# Fitting an antibody Fv to an endospore appendage protein

The surface covered by this antibody Fv is a patch of β-strands and adjoining loops on an endospore appendages core domain-containing protein from Halobacillus yeomjeoni. It mixes exposed hydrophobic side chains with polar groups, a few charges and accessible backbone. All structures and changes in binding described here are computed, not measured in the laboratory.

Target sequence: MSSCSANGSSDICGNFRLPCNSGLIDIFNIVGNKKKATGSITIFFDTGCSDHLQIVIEDSKNCQLVFTVNEGSTRTLVVDDFVKIQLSCPHCSNLKPCVGKYCLDYKLKAIKKEYYY

Starting Fv: VH: DVQLQESGPSLVKPSQTLSLTCSVTGDSIKNFYVSWIRKFPGNRLEYMGYVDQNGRANYNPSLKSRISITRDTSKNQYYLDLNSVTTEDTATYYCANYFLVYWGQGTLVTVSA VL: DIVLTQSPATLSVTPGNSVSLSCRASQSIDSLLHWYQQKSHESPRLLIKYASTLDSGIPSRFRGRGRGTRFRLSINSVETEDFGMYFCQQSGKLPLTFGGGTKLEIK

Predicted structure:
């Protein structure tokens, strides 16, 4: 029986409960510097102290882009290169924690390094 | 509520390292995300970077080779080190939370021989 | 980096009149644009977050609007405590960047 090689496919789902005015809370992180992910990132923001939940996606080159999800809404982002996904619950006027759910559907790929001399 | 206070020397010589401390009060045990921002003469603001709750820093690429932002959670203190300073690093330095809602008073650092 | 261009650089106004300040982003940042006031010898103070939401305790004479690349801050019936610098700041892409500021001064 021959083995299949290469990039695995993974589904990961979870809940989040973020303190209001929290900094960035990791929901996905590839440890090390040899792999990156490609796939879909789905975030459901149920309720919280802010109208907007922030999503920060870091790629394999440490570039960080920020997206938002409105309260009561779901957003799906299809991302070609991510190594870290963080959520934050920006402060408004109350202390209600930001709660919701997330699902990731992704594959891992090797990172090709570039060097300048 | 949260209060931030910068401290450190007000005068640093060229080629030395500028080292500042941000002390955070009103959250005695929590890890607190801290950003550093500086304001140059002429009112230009530059975001320098932040350190997260796990001690991982993210730096403005313009400073990446010279900057270090670290923390000591047992003391609720956050540190900025900027290496190899020149007179162009003269600025008022602020610490703030990640969302830039709570700011310290700012501390003027002059780089001069 | 995302460049924020503020105009005008200086705005002279008699108290009681209304003003509007402009901030233009070099690429779309959706609504991730925030406005700060900074008076002499003070730290920046958040006024407007997410383009149009007043921060807690900010007077209703301040109003923000915009999406994408064009944003405005309006002050209806300027009061004497409103004079100072105004900066826009984007959080759509790191590093965070600020506009060059608009100085609001008494005419």
């Amino acid at each position: 029986m021959s083995s299949c090689s290469a990039n695995g496919s993974s589904d990961i789902c979870g809940n989040f409960r973020l303190p209001c005015n929290s900094g960035l809370i990791d929901i996905f992180n590839i440890v090390g510097n040899k792999k990156k992910a490609t796939g879909s990132i789905t975030i459901f923001f149920d309720t919280g102290c802010s109208d907007h939940l922030q999503i920060v996606i870091e790629d394999s080159k440490n570039c960080q882009l920020v997206f938002t999800v409105n309260e009561g809404s779901t957003r799906t982002l299809v991302v070609d290169d991510f190594v870290k996904i963080q959520l934050s619950c920006p402060h408004c006027s109350n202390l209600k924690p930001c709660v919701g759910k997330y699902c990731l559907d992704y594959k891992l790929k090797a990172i090709k390094k570039e060097y300048y001399y | 509520d949260v209060q931030l206070q910068e401290s450190g020397p007000s005068l640093v010589k060229p080629s030395q390292t500028l080292s500042l401390t941000c002390s955070v009060t009103g959250d005695s045990i929590k890890n607190f995300y801290v950003s550093w921002i500086r304001k140059f003469p002429g009112n230009r603001l530059e975001y320098m970077g932040y350190v997260d709750q796990n001690g991982r820093a993210n730096y403005n690429p313009s400073l990446k080779s010279r900057i270090s932002i670290t923390r000591d959670t047992s003391k609720n203190q956050y540190y900025l080190d900027l290496n190899s300073v020149t007179t162009e690093d003269t600025a008022t330095y602020y610490c703030a939370n990640y969302f830039l809602v709570y700011w310290g008073q700012g501390t003027l650092v002059t780089v001069s021989a | 980096d995302i460049v924020l261009t503020q105009s005008p650089a200086t705005l002279s106004v008699t108290p009681g009149n209304s003003v509007s300040l402009s901030c233009r982003a070099s690429q779309s940042i959706d609504s991730l644009l925030h406005w700060y006031q900074q008076k002499s010898h003070e730290s920046p103070r958040l006024l407007i977050k997410y383009a149009s939401t007043l921060d807690s305790g900010i007077p209703s004479r301040f109003r923000g609007r915009g999406r994408g690349t064009r944003f405005r801050l309006s002050i209806n019936s300027v009061e004497t405590e409103d004079f100072g610098m105004y900066f826009c700041q984007q959080s759509g892409k790191l590093p965070l960047t600020f506009g060059g500021g608009t100085k609001l001064e008494i005419k």

Binder residues carry the prefix HC (heavy chain) or LC (light chain), and residues without a prefix belong to the target. Numbering is sequential along each chain and follows no antibody scheme.

In the starting model, the heavy chain gathers around L24 and the loops bearing N21 and P90. The light chain lies along the strand from Q64 to T68, pairing with its backbone through CDR-L3. Each variant is compared with the reference, the best design up to that point, beginning with the starting Fv.

## 1. HC positions 50 and 54

The predicted grip of the HC Y50->L + HC N54->S variant neither tightens nor loosens. In CDR-H2, HC Y50 packs against L24 and hydrogen-bonds to Q64, while HC N54 only grazes D26. Neither smaller replacement keeps a steady contact. HC F99 gains packing against Q54, which may compensate, but the tyrosine's contacts appear dispensable in this setting. The reference is unchanged.

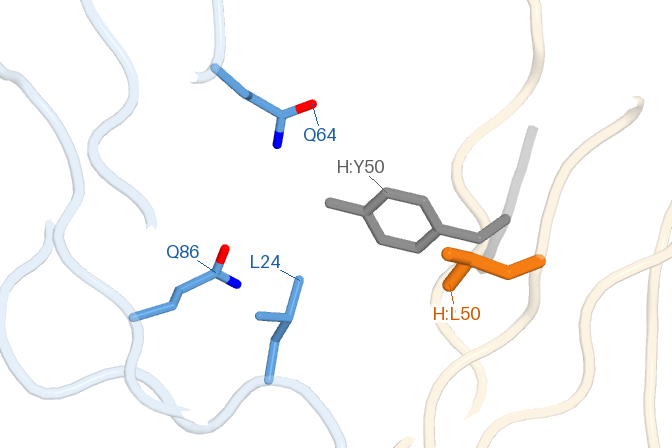
HC Y50->L near L24, Q64 and Q86, with the old side chain in gray, the new one in orange and target residues in blue. In every panel, a dashed line is a polar contact in that particular model; some don't hold up in repeat predictions, and the text doesn't count them.

## 2. HC position 99 and LC position 32

Adding HC F99->I + LC L32->N is expected to weaken binding. HC F99 in CDR-H3 rests against N21, S22, S88 and P90, and LC L32 in CDR-L1 covers V66 and T68. The variant has no reliable modelled pose, so its contacts cannot be read. Trading a broad ring for a branched chain, and a leucine for a polar amide, plausibly disturbs two packing sites at once. Neither substitution is kept.

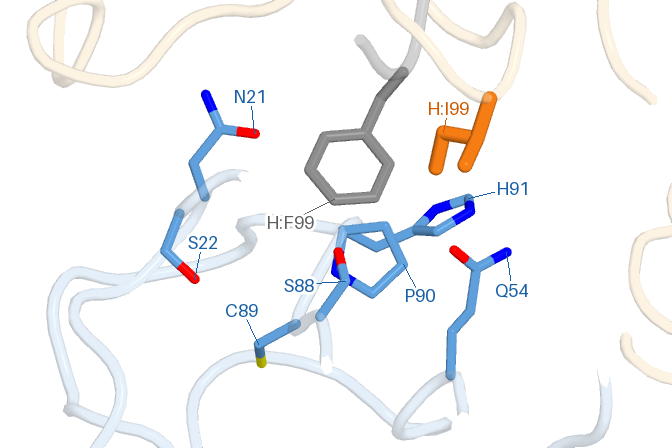
HC F99->I among N21, S22, S88 and P90.

## 3. HC position 32 and LC position 30

After HC F32->M + LC D30->E, the binder is predicted to hold the target far more tightly than the reference does. HC position 32, in CDR-H1, makes no steady contact with either side chain. In CDR-L1, LC D30 merely brushes T68, whereas LC E30 forms a salt bridge with R75. The extra methylene apparently brings the carboxylate within reach of the arginine. This is the likelier source of the gain, although an indirect effect of the methionine cannot be excluded. The variant becomes the reference.

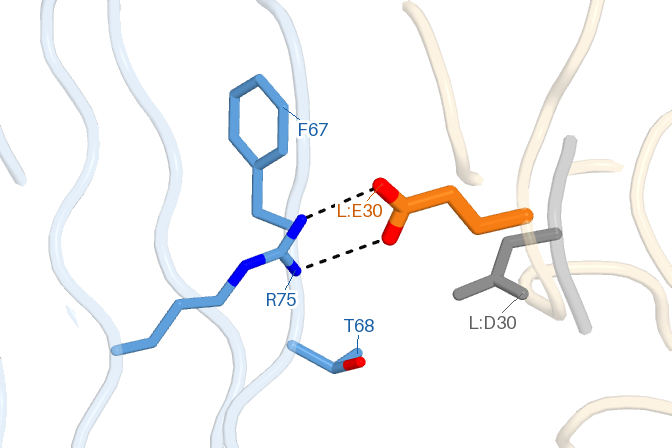
LC D30->E beside F67, T68 and R75.

## 4. HC position 33 and LC position 94

For HC Y33->D + LC L94->F, the computed verdict is a gain. HC D33 in CDR-H1 gives up the tyrosine's packing on L24 but still touches G23 and hydrogen-bonds to the L24 backbone. LC F94 in CDR-L3 keeps the leucine's backbone bond and packing with Q64. HC Y50 also recovers contacts with L24 and Q64 that had lapsed in the reference, perhaps because its surroundings now fit better. Both substitutions are carried forward.

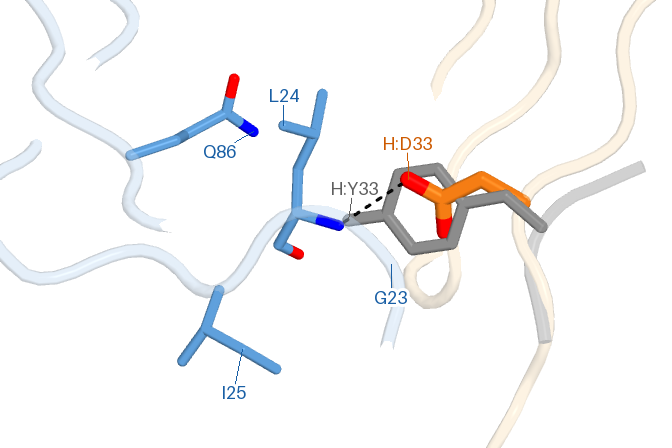
HC Y33->D next to G23, L24, I25 and Q86.

## 5. HC position 99 and LC position 50

The modelled grip of the HC F99->I + LC Y50->Q variant loosens sharply. HC I99 reaches P90 and H91 but loses the phenylalanine's contact with S88. In CDR-L2, LC Y50 spans H52, T68 and H91, and glutamine retains only H52. Removing both rings probably leaves this side of the site poorly covered, though their shares of the loss are unknown. The reference stands.

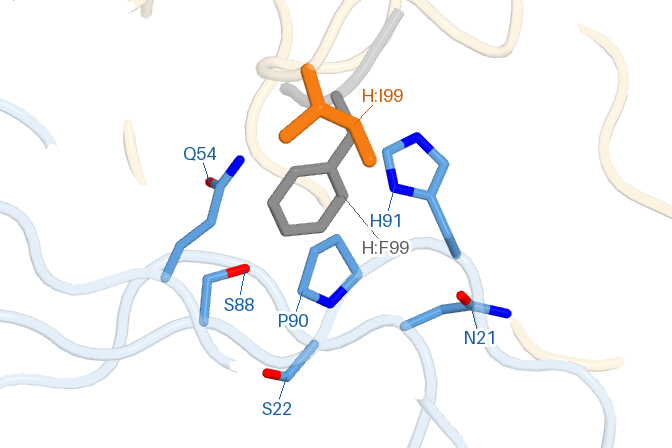
HC F99->I with S88, P90 and H91 nearby.

## 6. HC positions 30 and 99

Adding HC K30->F + HC F99->L should make little difference to predicted binding. HC position 30 in CDR-H1 stays clear of the target. HC L99 keeps P90 and loses S88. LC Y50 picks up Q54, while it, HC V101 and LC K49 all lose their packing on H91. A ring at HC position 99 therefore seems not to be essential, and the losses with isoleucine may reflect its β-branching or its partner substitutions. The variant is set aside.

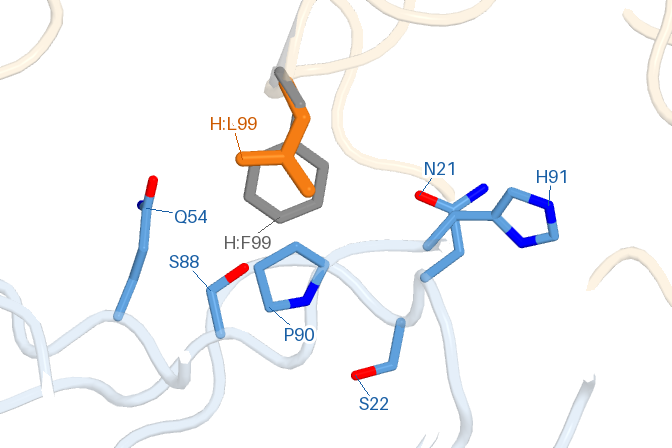
HC F99->L facing Q54, S88, P90 and H91.

## 7. HC position 98 and LC position 30

After HC Y98->R + LC E30->D, the binder is expected to hold on far more loosely than the reference, and no dependable pose emerges. HC Y98 in CDR-H3 normally packs against L24, a hydrophobic partner poorly suited to a charged side chain. Shortening LC E30 also restores the aspartate that made no salt bridge with R75 at the start. Either change could be costly, and both are discarded.

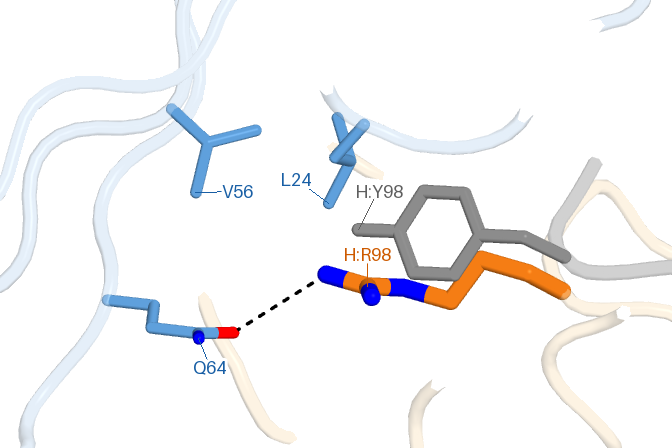
HC Y98->R near L24, V56 and Q64.

## 8. HC positions 33 and 52

The predicted verdict on HC D33->F + HC D52->S is neutral. HC F33 packs on G23 and L24 but cannot make the aspartate's side-chain hydrogen bond to the L24 backbone. HC S52 in CDR-H2 loses a marginal contact with Q86. Elsewhere, HC F99 gains C89, HC Y50 loses its bond to Q64, and LC Y50 leaves H91. Packing and hydrogen bonding appear to trade about evenly, and the reference is retained.

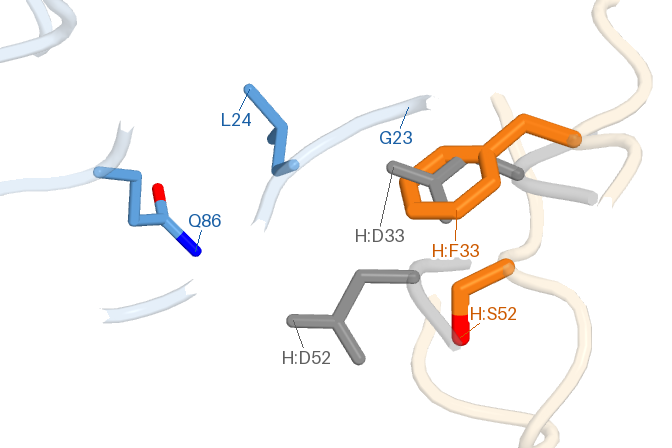
HC D33->F + HC D52->S around G23, L24 and Q86.

## 9. LC positions 50 and 94

In the model, the grip of the LC Y50->S + LC F94->W variant loosens. Serine is too short to cover H52, T68 and H91 as LC Y50 does, and it only skims H52. LC W94 preserves both the backbone bond and the packing with Q64. The visible loss is thus at LC position 50, consistent with variant 5, although the bulky tryptophan may have a cost of its own. Neither change is adopted.

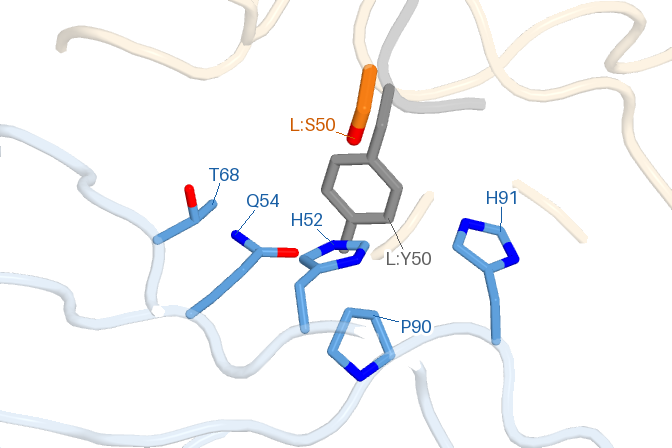
LC Y50->S opposite H52, Q54, T68 and H91.

## 10. HC positions 53 and 99

Adding HC Q53->K + HC F99->Y is predicted to tighten binding. HC K53 in CDR-H2 keeps the glutamine's hydrogen bond to the L24 backbone and adds one to the S22 backbone. HC Y99 extends its packing from S88 and P90 to N21, G23 and C89, and hydrogen-bonds to S88 and to the backbones of G23 and C89. Its hydroxyl seems well suited to the polar groups between the two target loops.

HC Y102 now packs on H91 while LC K49 and LC Y50 leave it, and HC D33 loses its packing on G23. With both substitutions adding hydrogen bonds, the credit cannot be divided. This variant becomes the reference.

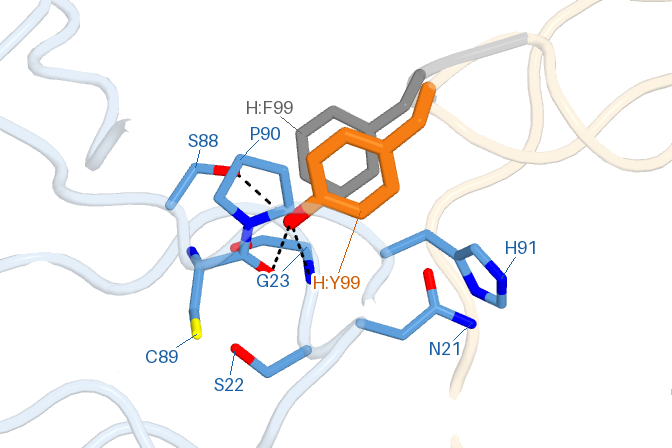
HC F99->Y amid N21, G23, S88, C89 and P90.

## 11. HC position 58 and LC position 91

After HC N58->M + LC S91->G, the modelled binder holds the target more tightly than the reference does. In CDR-H2, the hydrogen bond from HC N58 to Q64 gives way to methionine packing against the same residue. In CDR-L3, LC S91 lightly touches Q54 and V66, and glycine just grazes V66. These small changes do not clearly explain the gain, though glycine may let the loop settle more easily against the strand. Both substitutions are kept.

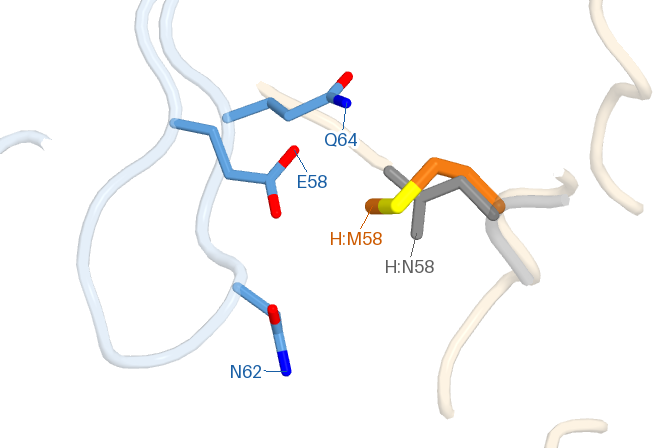
HC N58->M alongside E58, N62 and Q64.

## 12. HC position 98 and LC position 32

For HC Y98->Q + LC L32->T, the computed verdict is a large loss, with no trustworthy pose. The reference uses HC Y98 to cover L24 and LC L32 to cover V66 and T68. Both replacements are smaller and more polar. Together with variants 2 and 7, this suggests that these patches favor substantial hydrophobic partners, although neither position is changed alone. The reference stays.

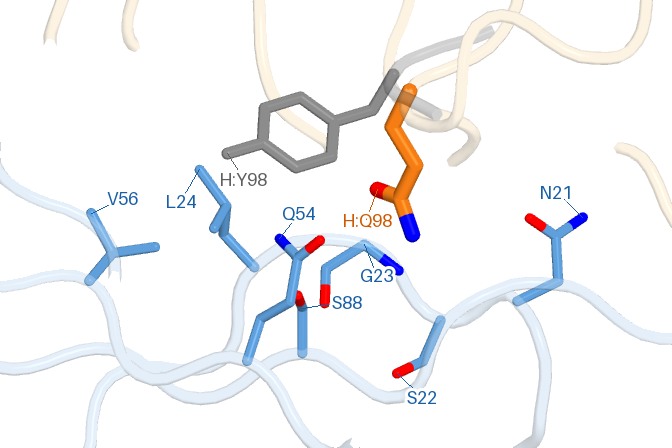
HC Y98->Q near L24, Q54 and V56, with the variant laid onto the earlier design's pose.

## 13. HC positions 31 and 102

The predicted grip of the HC N31->R + HC Y102->F variant is essentially unchanged. HC N31 in CDR-H1 has only glancing contact with N21 and S22, and arginine makes no steady contact. In CDR-H3, HC F102 still packs against H91 but lacks the hydroxyl that hydrogen-bonds to it. That bond seems to add little, perhaps because water can replace it. The variant is not carried forward.

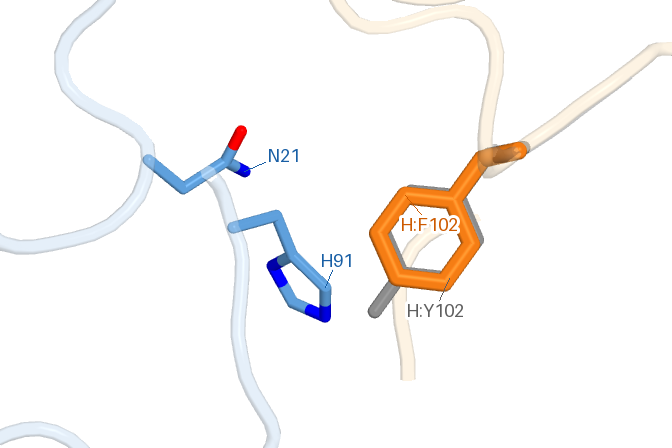
HC Y102->F beside N21 and H91.

## 14. HC positions 56 and 58

Adding HC R56->E + HC M58->K should leave modelled binding much as it is. In CDR-H2, glutamate turns the like-charge pairing of HC R56 with K84 into a salt bridge. HC K58 keeps the packing on Q64 and hydrogen-bonds to the side chain and backbone of N62. HC Y99 also gains packing on H91, and LC F94 on Q64. The contacts look favorable and do not explain the flat result; the cost of stripping water from charged groups may offset them. The reference is unchanged.

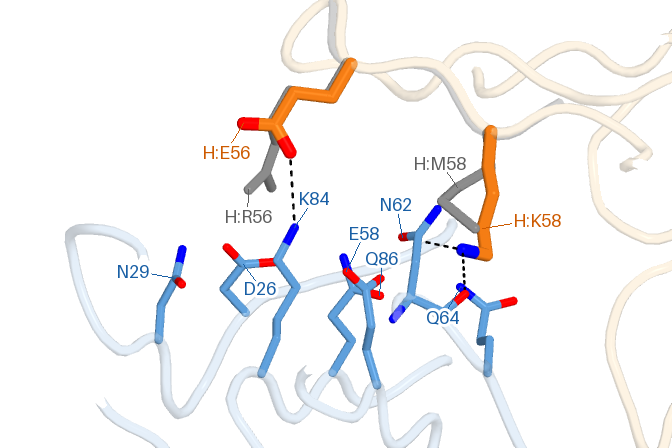
HC M58->K + HC R56->E facing E58, N62, Q64 and K84.

## 15. LC positions 91 and 92

After LC G91->S + LC G92->V, the binder is predicted to hold on more loosely than the reference. LC position 91 still only skims V66, and LC position 92 keeps its backbone hydrogen bond to that residue, so the contacts offer no explanation. Glycine permits backbone angles that are difficult for other residues, especially β-branched valine, and losing both glycines may strain CDR-L3. The reference keeps them.

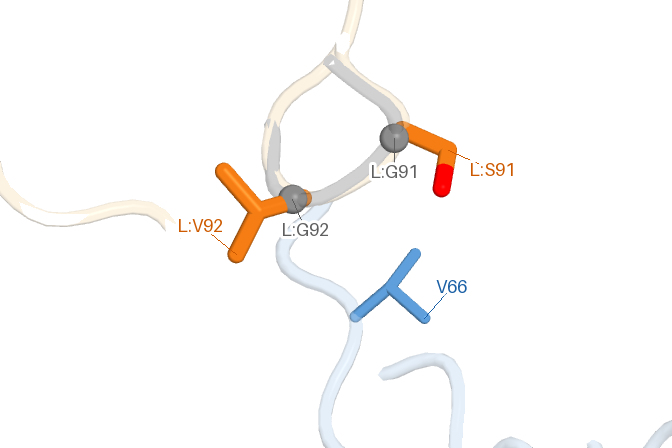
LC G92->V + LC G91->S next to V66.

## 16. HC position 50 and LC position 92

The predicted verdict on HC Y50->T + LC G92->I is a heavy loss. Threonine forfeits the contacts of HC Y50 with L24 and Q64, and HC Y99 shifts its packing from S88 to H91. LC I92 retains the backbone bond to V66. Because variant 1 loses the same tyrosine contacts without penalty, suspicion falls on a second β-branched residue at LC position 92. However, threonine is not leucine, and the surrounding design has changed since then. Both substitutions are dropped.

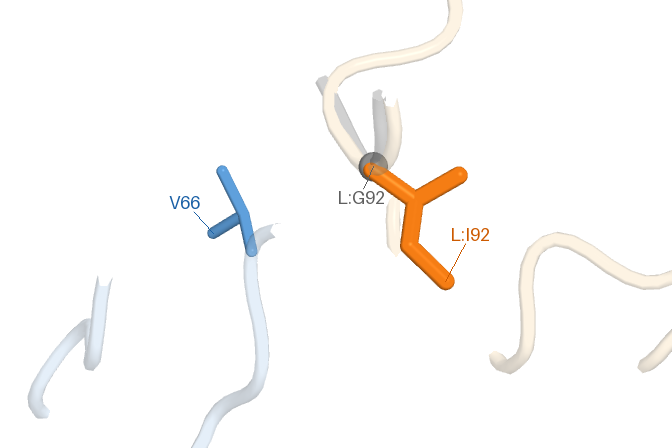
LC G92->I against V66.

## 17. HC position 52 and LC position 96

The computed grip of the HC D52->E + LC L96->F variant tightens. HC D52 hardly reaches Q86, whereas the longer glutamate hydrogen-bonds to it and packs against L24, despite approaching the like-charged D26. In CDR-L3, LC L96 has no steady contact, but phenylalanine reaches V66. LC F94 also regains packing on Q64. Each larger side chain appears to close a gap, and the pair enters the reference.

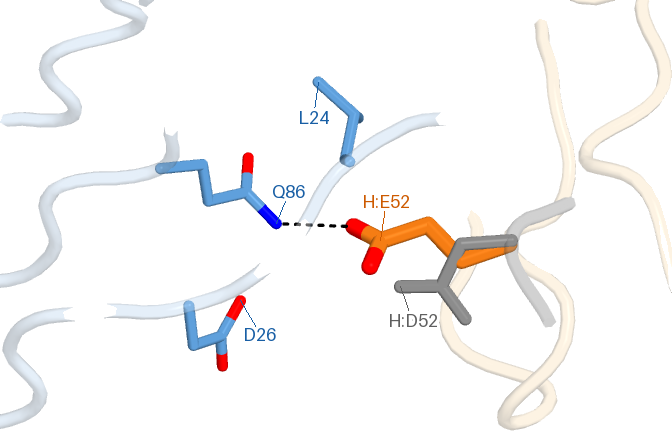
HC D52->E near L24, D26 and Q86.

## 18. HC position 56 and LC position 92

Adding HC R56->P + LC G92->E is expected to weaken binding greatly, and the model finds no convincing pose. In the current reference, HC R56 forms a salt bridge with E58 and packs against K84 despite their shared charge. Proline cannot supply that bridge and may distort CDR-H2. Glutamate again replaces the glycine that pairs with V66, and since it is not β-branched, any cost there may come from having a side chain at all. The reference stands.

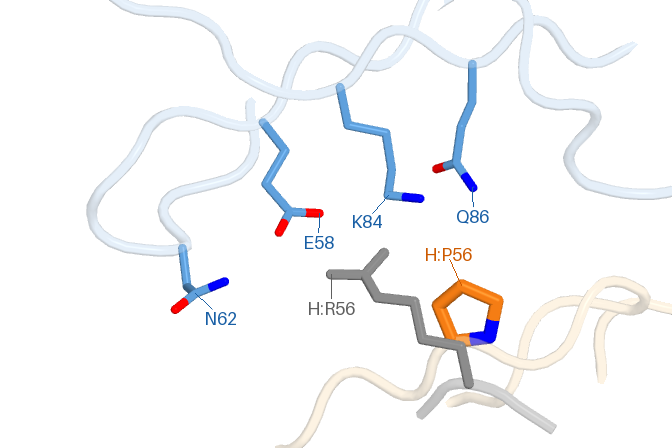
HC R56->P near E58, N62 and K84, with the variant laid onto the earlier design's pose.

## The resulting design

Variant 17 is the best design overall, with a confidently modelled interface and far tighter predicted binding than the starting Fv. It carries HC F32->M + HC Y33->D + HC D52->E + HC Q53->K + HC N58->M + HC F99->Y on the heavy chain, and LC D30->E + LC S91->G + LC L94->F + LC L96->F on the light chain.

Final Fv: VH: DVQLQESGPSLVKPSQTLSLTCSVTGDSIKNMDVSWIRKFPGNRLEYMGYVEKNGRAMYNPSLKSRISITRDTSKNQYYLDLNSVTTEDTATYYCANYYLVYWGQGTLVTVSA VL: DIVLTQSPATLSVTPGNSVSLSCRASQSIESLLHWYQQKSHESPRLLIKYASTLDSGIPSRFRGRGRGTRFRLSINSVETEDFGMYFCQQGGKFPFTFGGGTKLEIK

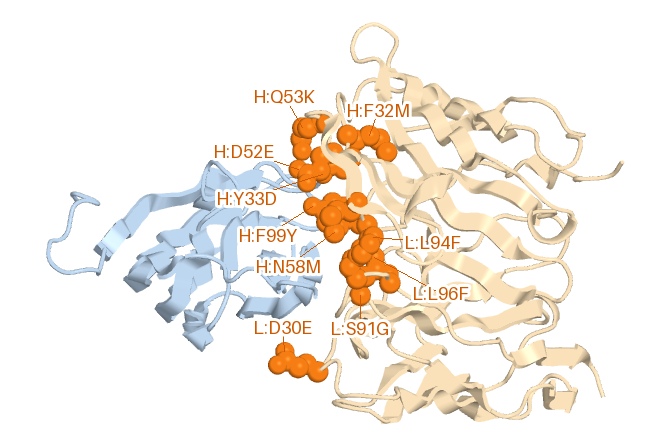
The whole final complex, with the target in pale blue, the binder in pale orange and side chains that differ from the start as orange spheres.

## What this target asks of a binder

Because the substitutions come in pairs, preferences at single positions remain inferences. The predictions favor hydrophobic cover for L24 and V66, supplied by HC Y98, LC L32 and LC F96, and a broad ring at LC position 50 across H52, Q54 and T68. They favor tyrosine at HC position 99, where it both packs and hydrogen-bonds between the G23 and C89 loops. Polar side chains do well when long enough to meet a partner: LC E30 with R75, HC E52 with Q86, and HC K53 with the S22 and L24 backbone.

Along the Q64 to V66 strand, the models favor backbone pairing through LC G92 and LC F94, with glycine at LC position 91 and methionine packing at HC position 58. HC positions 30, 31, 33 and 102 appear more forgiving, and a salt bridge to K84 brings no evident advantage.

The predictions argue against any side chain tried at LC position 92, polar replacements for HC Y98 or LC L32, and shrinking LC Y50 or LC E30. Isoleucine at HC position 99, threonine at HC position 50 and proline at HC position 56 also appear only in variants predicted to bind more weakly.